The surface that this binder covered on Avd, an archaeal diversity-generating retroelement protein, was mostly helical, with tyrosines and aliphatic side chains lying among lysines and other polar residues. The binder was an 81-residue minibinder that met it with two helices.

Target sequence: MLFDLKLYKETYNFLLYIYPEINKFPKSDKYSLGEDIKKTTISLMSNIVLFSKHNENTLKEADKNLELLRIYIRLSFDLKIISFKKYEVISRQLNDIGNLLGGLLKQKI

Starting binder sequence: SIAELEALADKIIDQISDADDELQKLRQELKEVKANADDNDDAEEEMDEIHAKIAKQKLKIIALFPRLFQVYEALEEEENQ

Co-folded model of the target and the binder:
Amino acid sequence: MLFDLKLYKETYNFLLYIYPEINKFPKSDKYSLGEDIKKTTISLMSNIVLFSKHNENTLKEADKNLELLRIYIRLSFDLKIISFKKYEVISRQLNDIGNLLGGLLKQKI
Amino acid sequence: SIAELEALADKIIDQISDADDELQKLRQELKEVKANADDNDDAEEEMDEIHAKIAKQKLKIIALFPRLFQVYEALEEEENQ
């Protein structure tokens, strides 16, 4: 219960942060890499909500989506789409989410 | 109360789960229409209708995220009192 509440809130706050940042992307990146980031974030949110209705495979999908987000964000930085400061902020948020998700995966729920 | 908030959270999660189940059904329908497209002159129109239904279910789910967030904020507040 406590991990579920914290994990949901941290991931929802990330969604609120990342959507306006993607709207600042150059047009071509907004509709390619930016769309991939948005879709993956929504999938992660759905995985987190639905894990209580599903087995641990839903949490494994969440972990896979989180790794995709890390890759997309690093690519955004390497391509100079986001600044190093933005990259640091986003990386900390993803690390916090990952720590909470890892805790749930160890509980096998 | 905590019990009321937990019941509300469960209700919202059930609504998201129901919409997700509908999404899985719609995705299966889309696969079937695609698989039979050569035999169906109306396949493109049917796929467009299914895509619209998929989009509606996705929006339903996304719209519920802030409701669940509010309930979880309230639960955390009650636990701190």

All structures and binding effects described here were predicted by computer, and none was measured in a laboratory.

At the outset, the binder's first helix lay against target Val49, Leu50 and Lys53, while its second presented Phe65, Phe69 and Tyr72 to the area around target Tyr8 and Tyr12. Each step mutated the parent sequence, meaning the best binder up to that point.

Step 1, Lys58Gln in the second helix, far outperformed the starting design in silico. The lysine had no steady partner, whereas the glutamine hydrogen-bonded to target Tyr19 and Glu35 and rested against Tyr19, Lys38 and Ile42. A neutral amide can both donate and accept hydrogen bonds, and probably suited the neighborhood of target Lys38 better than another positive charge. The binder also shifted, gaining a salt bridge from its Arg27 to target Glu35 and losing one from its Asp14 to target Lys53. This variant became the parent sequence.

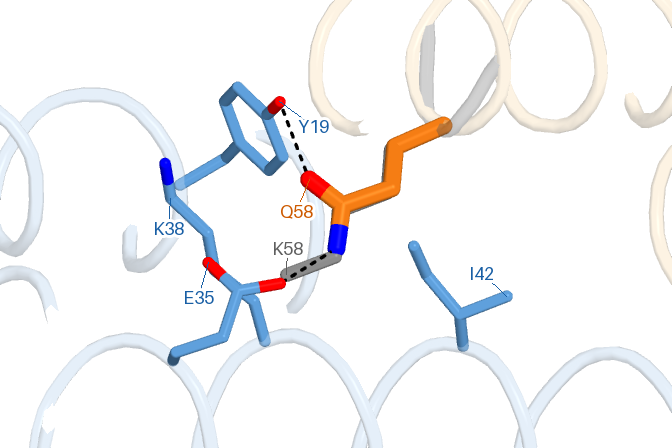
Lys58Gln, with the old side chain in gray overlaid on the new pose, the new one in orange, and target Tyr19, Glu35, Lys38 and Ile42 in blue. Throughout, dashed lines are the polar contacts of just the one model drawn; the text follows the consensus of the predictions, so the two can differ.

In step 2, Ile13Val/Phe69Gly came out behind the parent sequence in the prediction. Valine preserved the first helix's contact with target Leu50, but glycine only grazed target Tyr8, where the phenyl ring had covered both Leu5 and Tyr8. Glycine offers no side chain to bury and tends to destabilize helices, making it the likelier cause.

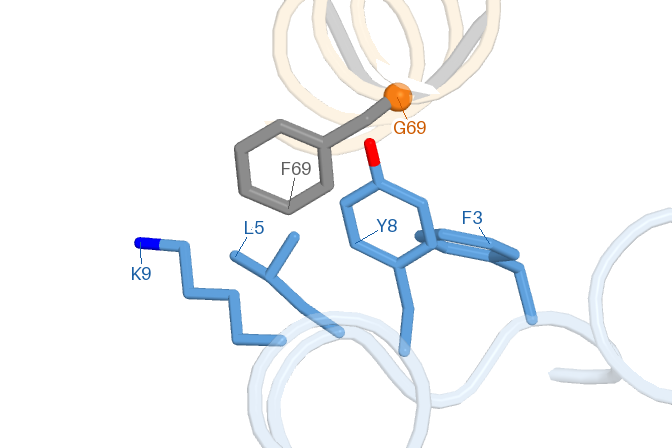
Phe69Gly beside target Phe3, Leu5, Tyr8 and Lys9.

Predicted affinity fell sharply with Pro66Met/Glu79Ile in step 3. Methionine lay against target Tyr12, as proline had. Near the end of the second helix, isoleucine could not reproduce the glutamate's hydrogen bond to the backbone of target Met1. That loss may have mattered, although the two mutations were not tested separately.

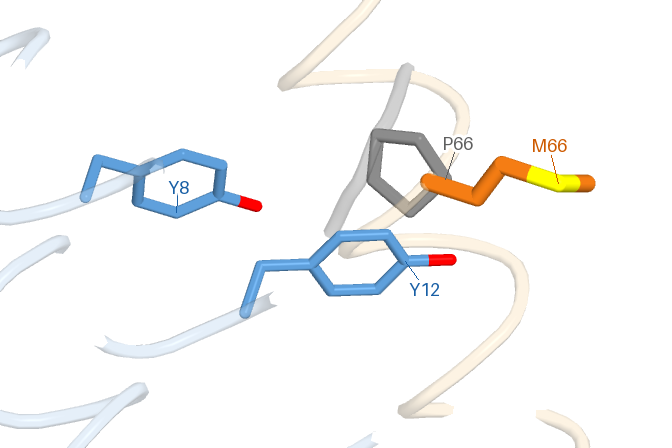
Pro66Met with target Tyr8 and Tyr12.

Step 4, His51Asn/Ile54Asn, was computed to be strongly unfavorable. In the second helix, His51 had leaned on target Tyr31 and Ile54 had brushed target Glu35, but neither asparagine found a lasting contact. These small polar side chains probably offered too little reach and nonpolar surface, and asparagine is also a poor helix former.

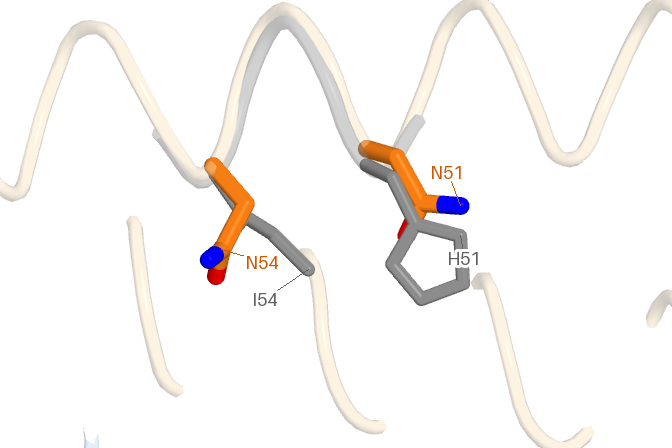
His51Asn/Ile54Asn, with the old binder overlaid on the new pose.

Asp20Met, in step 5, underperformed in silico. This first-helix aspartate had no stable contact, and methionine only skimmed target Ile42, Ser43 and Ser46. Meanwhile, binder Arg27 lost its salt bridge to target Glu35, and binder Gln58 its packing against target Tyr19. The longer side chain apparently disturbed the fit while burying little in return.

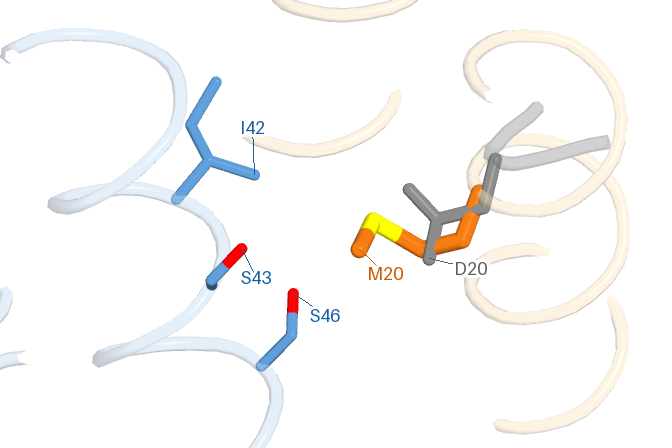
Asp20Met near target Ile42, Ser43 and Ser46.

Step 6 introduced Phe69Val/Glu73Val, which came out far behind in the prediction. Val69 touched target Tyr8 and Lys9, in place of the ring's contacts with Leu5 and Tyr8. One turn along the binder helix, Val73 stayed against target Leu5 but gave up the glutamate's salt bridge to Lys9. Lost aromatic surface, lost charge pairing and valine's modest helix propensity could all have contributed.

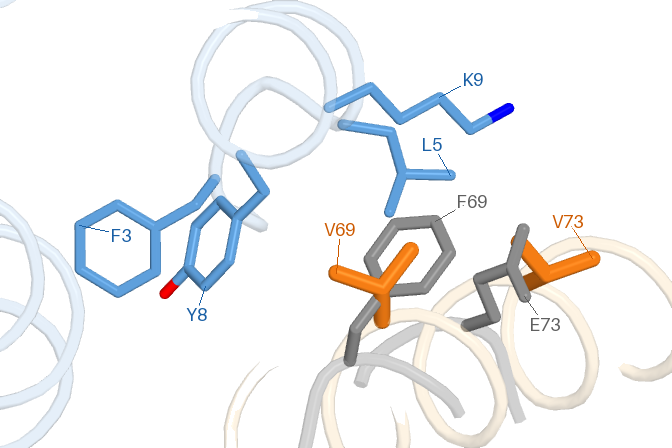
Phe69Val/Glu73Val with target Phe3, Leu5, Tyr8 and Lys9.

With His51Lys/Phe69His in step 7, predicted affinity dropped steeply. Lysine failed to keep the contact between position 51 and target Tyr31. The pose shifted, and binder His69 sat against target Tyr12, whereas phenylalanine had met Leu5 and Tyr8. A smaller, more polar ring may have been a poor match for that hydrophobic patch, though either mutation could have driven the result.

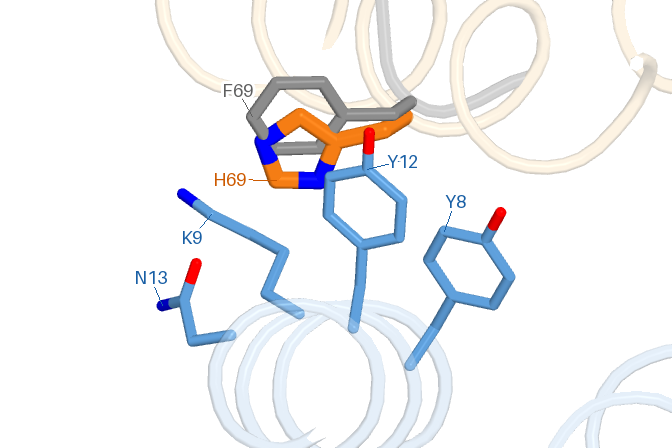
Phe69His with target Tyr8, Lys9, Tyr12 and Asn13, the old binder overlaid on the new pose.

Step 8, Arg27Ser/Glu79Lys, underperformed by a wide margin in silico. From the first helix, Arg27 had paired with target Glu35 while lying against the like-charged Lys39. Serine removed that possible repulsion, but also the salt bridge and most of the packing. Binder Lys79 lost the hydrogen bond to the target's Met1 backbone, so each mutation removed a polar link that may have been useful.

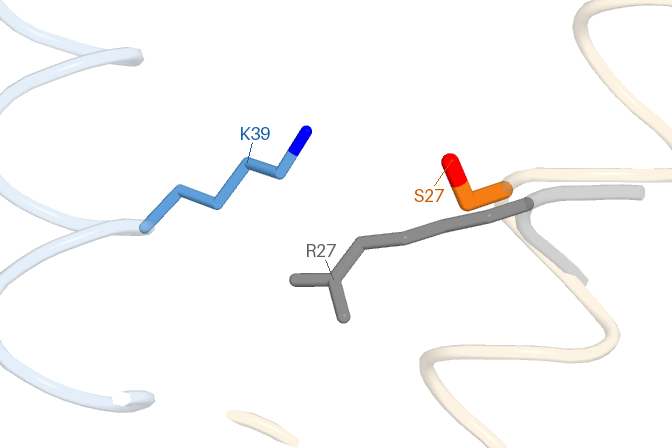
Arg27Ser beside target Lys39, with the old binder overlaid on the new pose.

In step 9, Ile61Phe/Phe65His was computed to be highly unfavorable. Phe61 settled against target Ile42 and Met45, where isoleucine had scarcely reached Ile42. His65 hydrogen-bonded to target Tyr8 and still met Tyr12 and Met45, but lacked the phenylalanine's contacts with Leu15, Ser46 and Val49. Putting a polar ring in this largely hydrophobic center plausibly cost more than the neighboring position could recover, though added bulk at 61 could also have hurt.

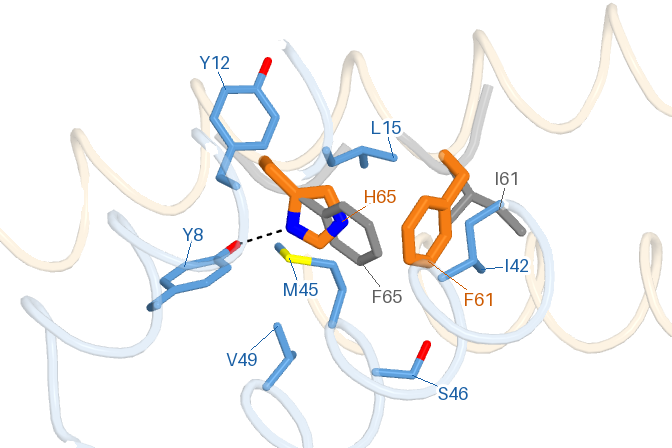
Ile61Phe/Phe65His among target Tyr8, Tyr12, Leu15, Ile42, Met45, Ser46 and Val49.

Asp20Asn/Ile62Thr came out far behind in the prediction at step 10. Asn20 gained a hydrogen bond to target Ser46. In the second helix, however, Ile62 had spanned target Leu15, Tyr19 and Ile42, and the smaller, more polar threonine reached only Ile42. Binder Glu44 and Asp48 also lost their salt bridges to target Lys27. These losses seemed to outweigh the new bond.

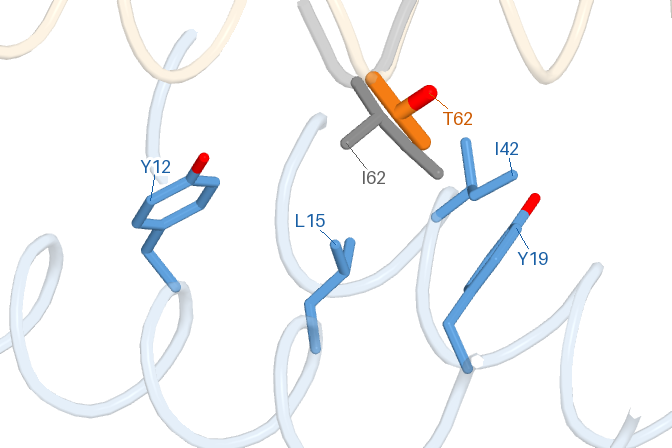
Ile62Thr with target Tyr12, Leu15, Tyr19 and Ile42.

Step 11, Asp20Ser, left predicted affinity about the same, and the parent sequence was retained. Neither side chain held a steady contact with the target. Binder Arg27 lost its salt bridge to target Glu35 here too, suggesting that this loss alone did not explain the earlier methionine result.

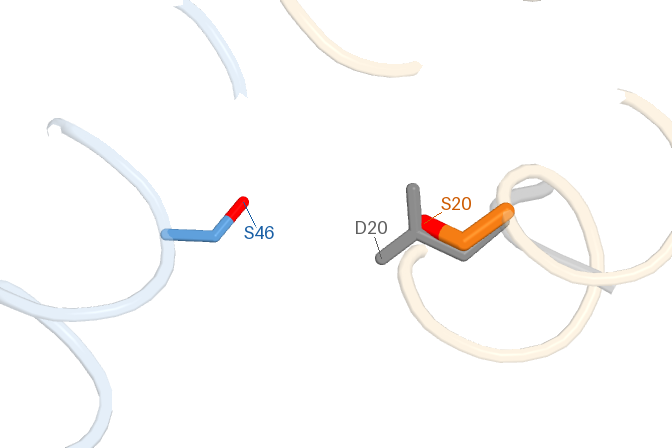
Asp20Ser near target Ser46.

Glu44Ile/Phe69Arg underperformed in silico in step 12. Isoleucine removed the second-helix glutamate's salt bridge to target Lys27. Arginine's long side chain maintained contact with target Leu5 and Tyr8 and added Phe3, but brought a charge to a mostly nonpolar patch. Either change might have accounted for the decline.

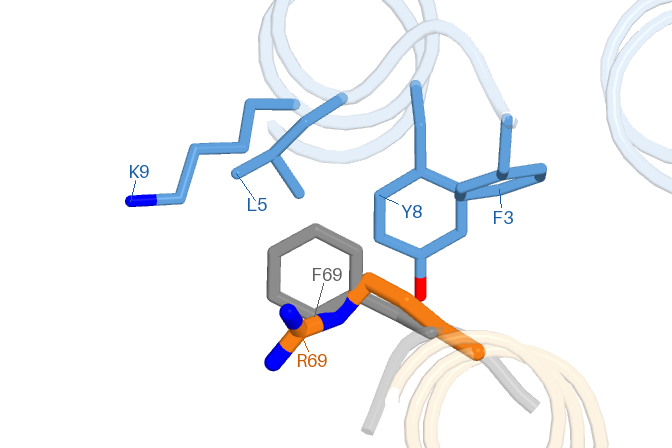
Phe69Arg with target Phe3, Leu5, Tyr8 and Lys9.

In step 13, Arg27His/Pro66Lys came out ahead in the prediction. Histidine replaced the salt bridge to target Glu35 with a hydrogen bond and remained against Lys39. Being mostly neutral, it may have eased repulsion while preserving contacts that serine could not. Lys66 rested on target Tyr12 as proline had, and elsewhere binder Asp20 gained a hydrogen bond to target Ser46. Neither mutation could be credited alone, and both joined Gln58 in the new parent sequence.

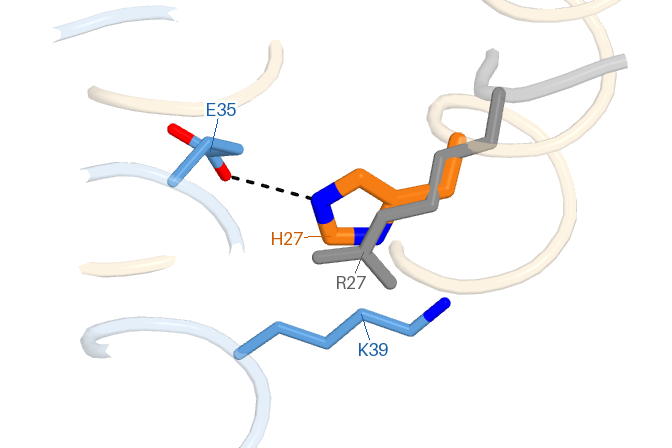
Arg27His beside target Glu35 and Lys39.

Step 14, Tyr72Phe, was computed to be unfavorable against this parent sequence. Late in the second helix, the tyrosine had contacted target Phe3 and Tyr8 and hydrogen-bonded to Ser52. Phenylalanine lay against target Met1, Leu5 and Tyr8 instead. Since only a hydroxyl was removed, its hydrogen bond probably helped to position the ring.

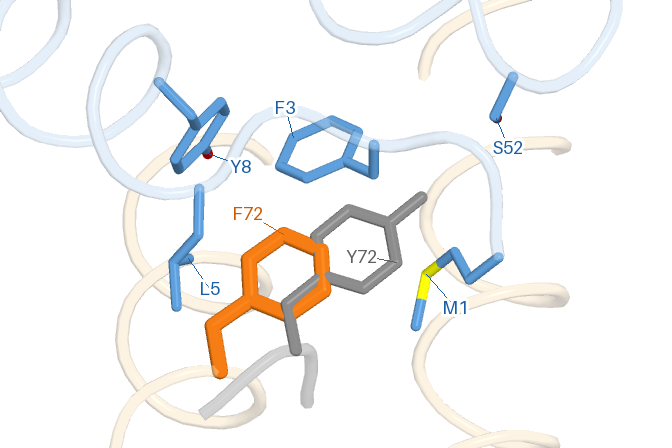
Tyr72Phe with target Met1, Phe3, Leu5, Tyr8 and Ser52.

Predicted affinity fell with Leu23Asn/Tyr72His in step 15. Position 23, in the first helix, made only glancing contact with target Ile42 before and after. His72 still touched target Phe3 but lost Tyr8 and the bond to Ser52. This fitted a need for tyrosine's reach, although asparagine could also have weakened the first helix.

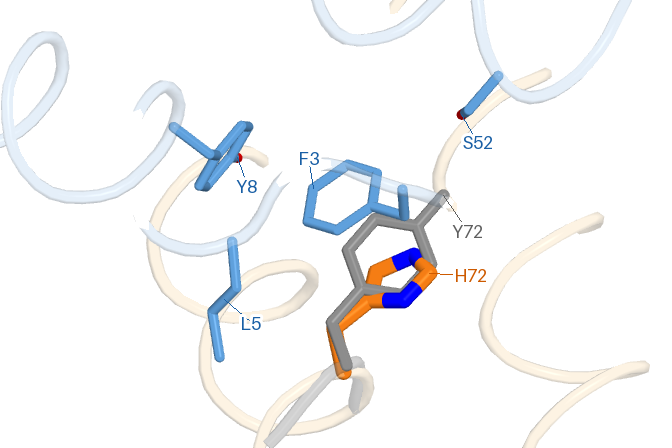
Tyr72His with target Phe3, Leu5, Tyr8 and Ser52.

Step 16, Ile13Val alone, came out about level in the prediction and was not carried forward. Valine met target Val49 and Lys53 just as isoleucine had, so the extra carbon seemed dispensable. Although the parent sequence had changed since step 2, this pointed toward Phe69Gly as the source of that earlier decline.

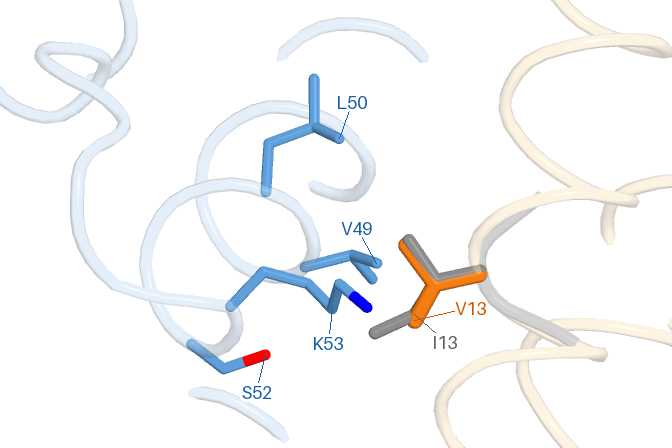
Ile13Val near target Val49, Leu50, Ser52 and Lys53.

The best design overall was Arg27His/Lys58Gln/Pro66Lys, which far outperformed the starting binder in silico and had a confidently predicted interface.

Final binder sequence: SIAELEALADKIIDQISDADDELQKLHQELKEVKANADDNDDAEEEMDEIHAKIAKQQLKIIALFKRLFQVYEALEEEENQ

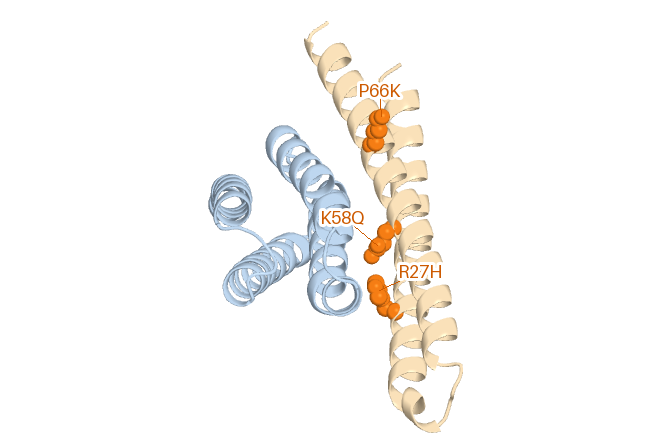
The final complex, with the target in pale blue, the binder in pale orange and the side chains from Arg27His/Lys58Gln/Pro66Lys as orange spheres.

Against this target, the predictions favored a hydrophobic center with well-placed polar partners around it. The clearest evidence supported glutamine at binder position 58, bonding to target Tyr19 and Glu35, and tyrosine at 72, reaching target Ser52. Paired mutations suggested keeping large nonpolar side chains at 62, 65 and 69, which together covered the target from Leu5 and Tyr8 across to Tyr19 and Ile42. The favored binder also placed His27 by target Glu35 and Lys39, His51 on target Tyr31, and acidic residues at 44 and 48 opposite target Lys27.

Binder position 13 tolerated valine, and position 20 tolerated serine but fared worse with methionine. The predictions argued against removing the hydroxyl at 72 and, less directly, against smaller or more polar side chains in the hydrophobic center, or mutations that gave up a hydrogen bond or salt bridge at the edges without supplying a replacement.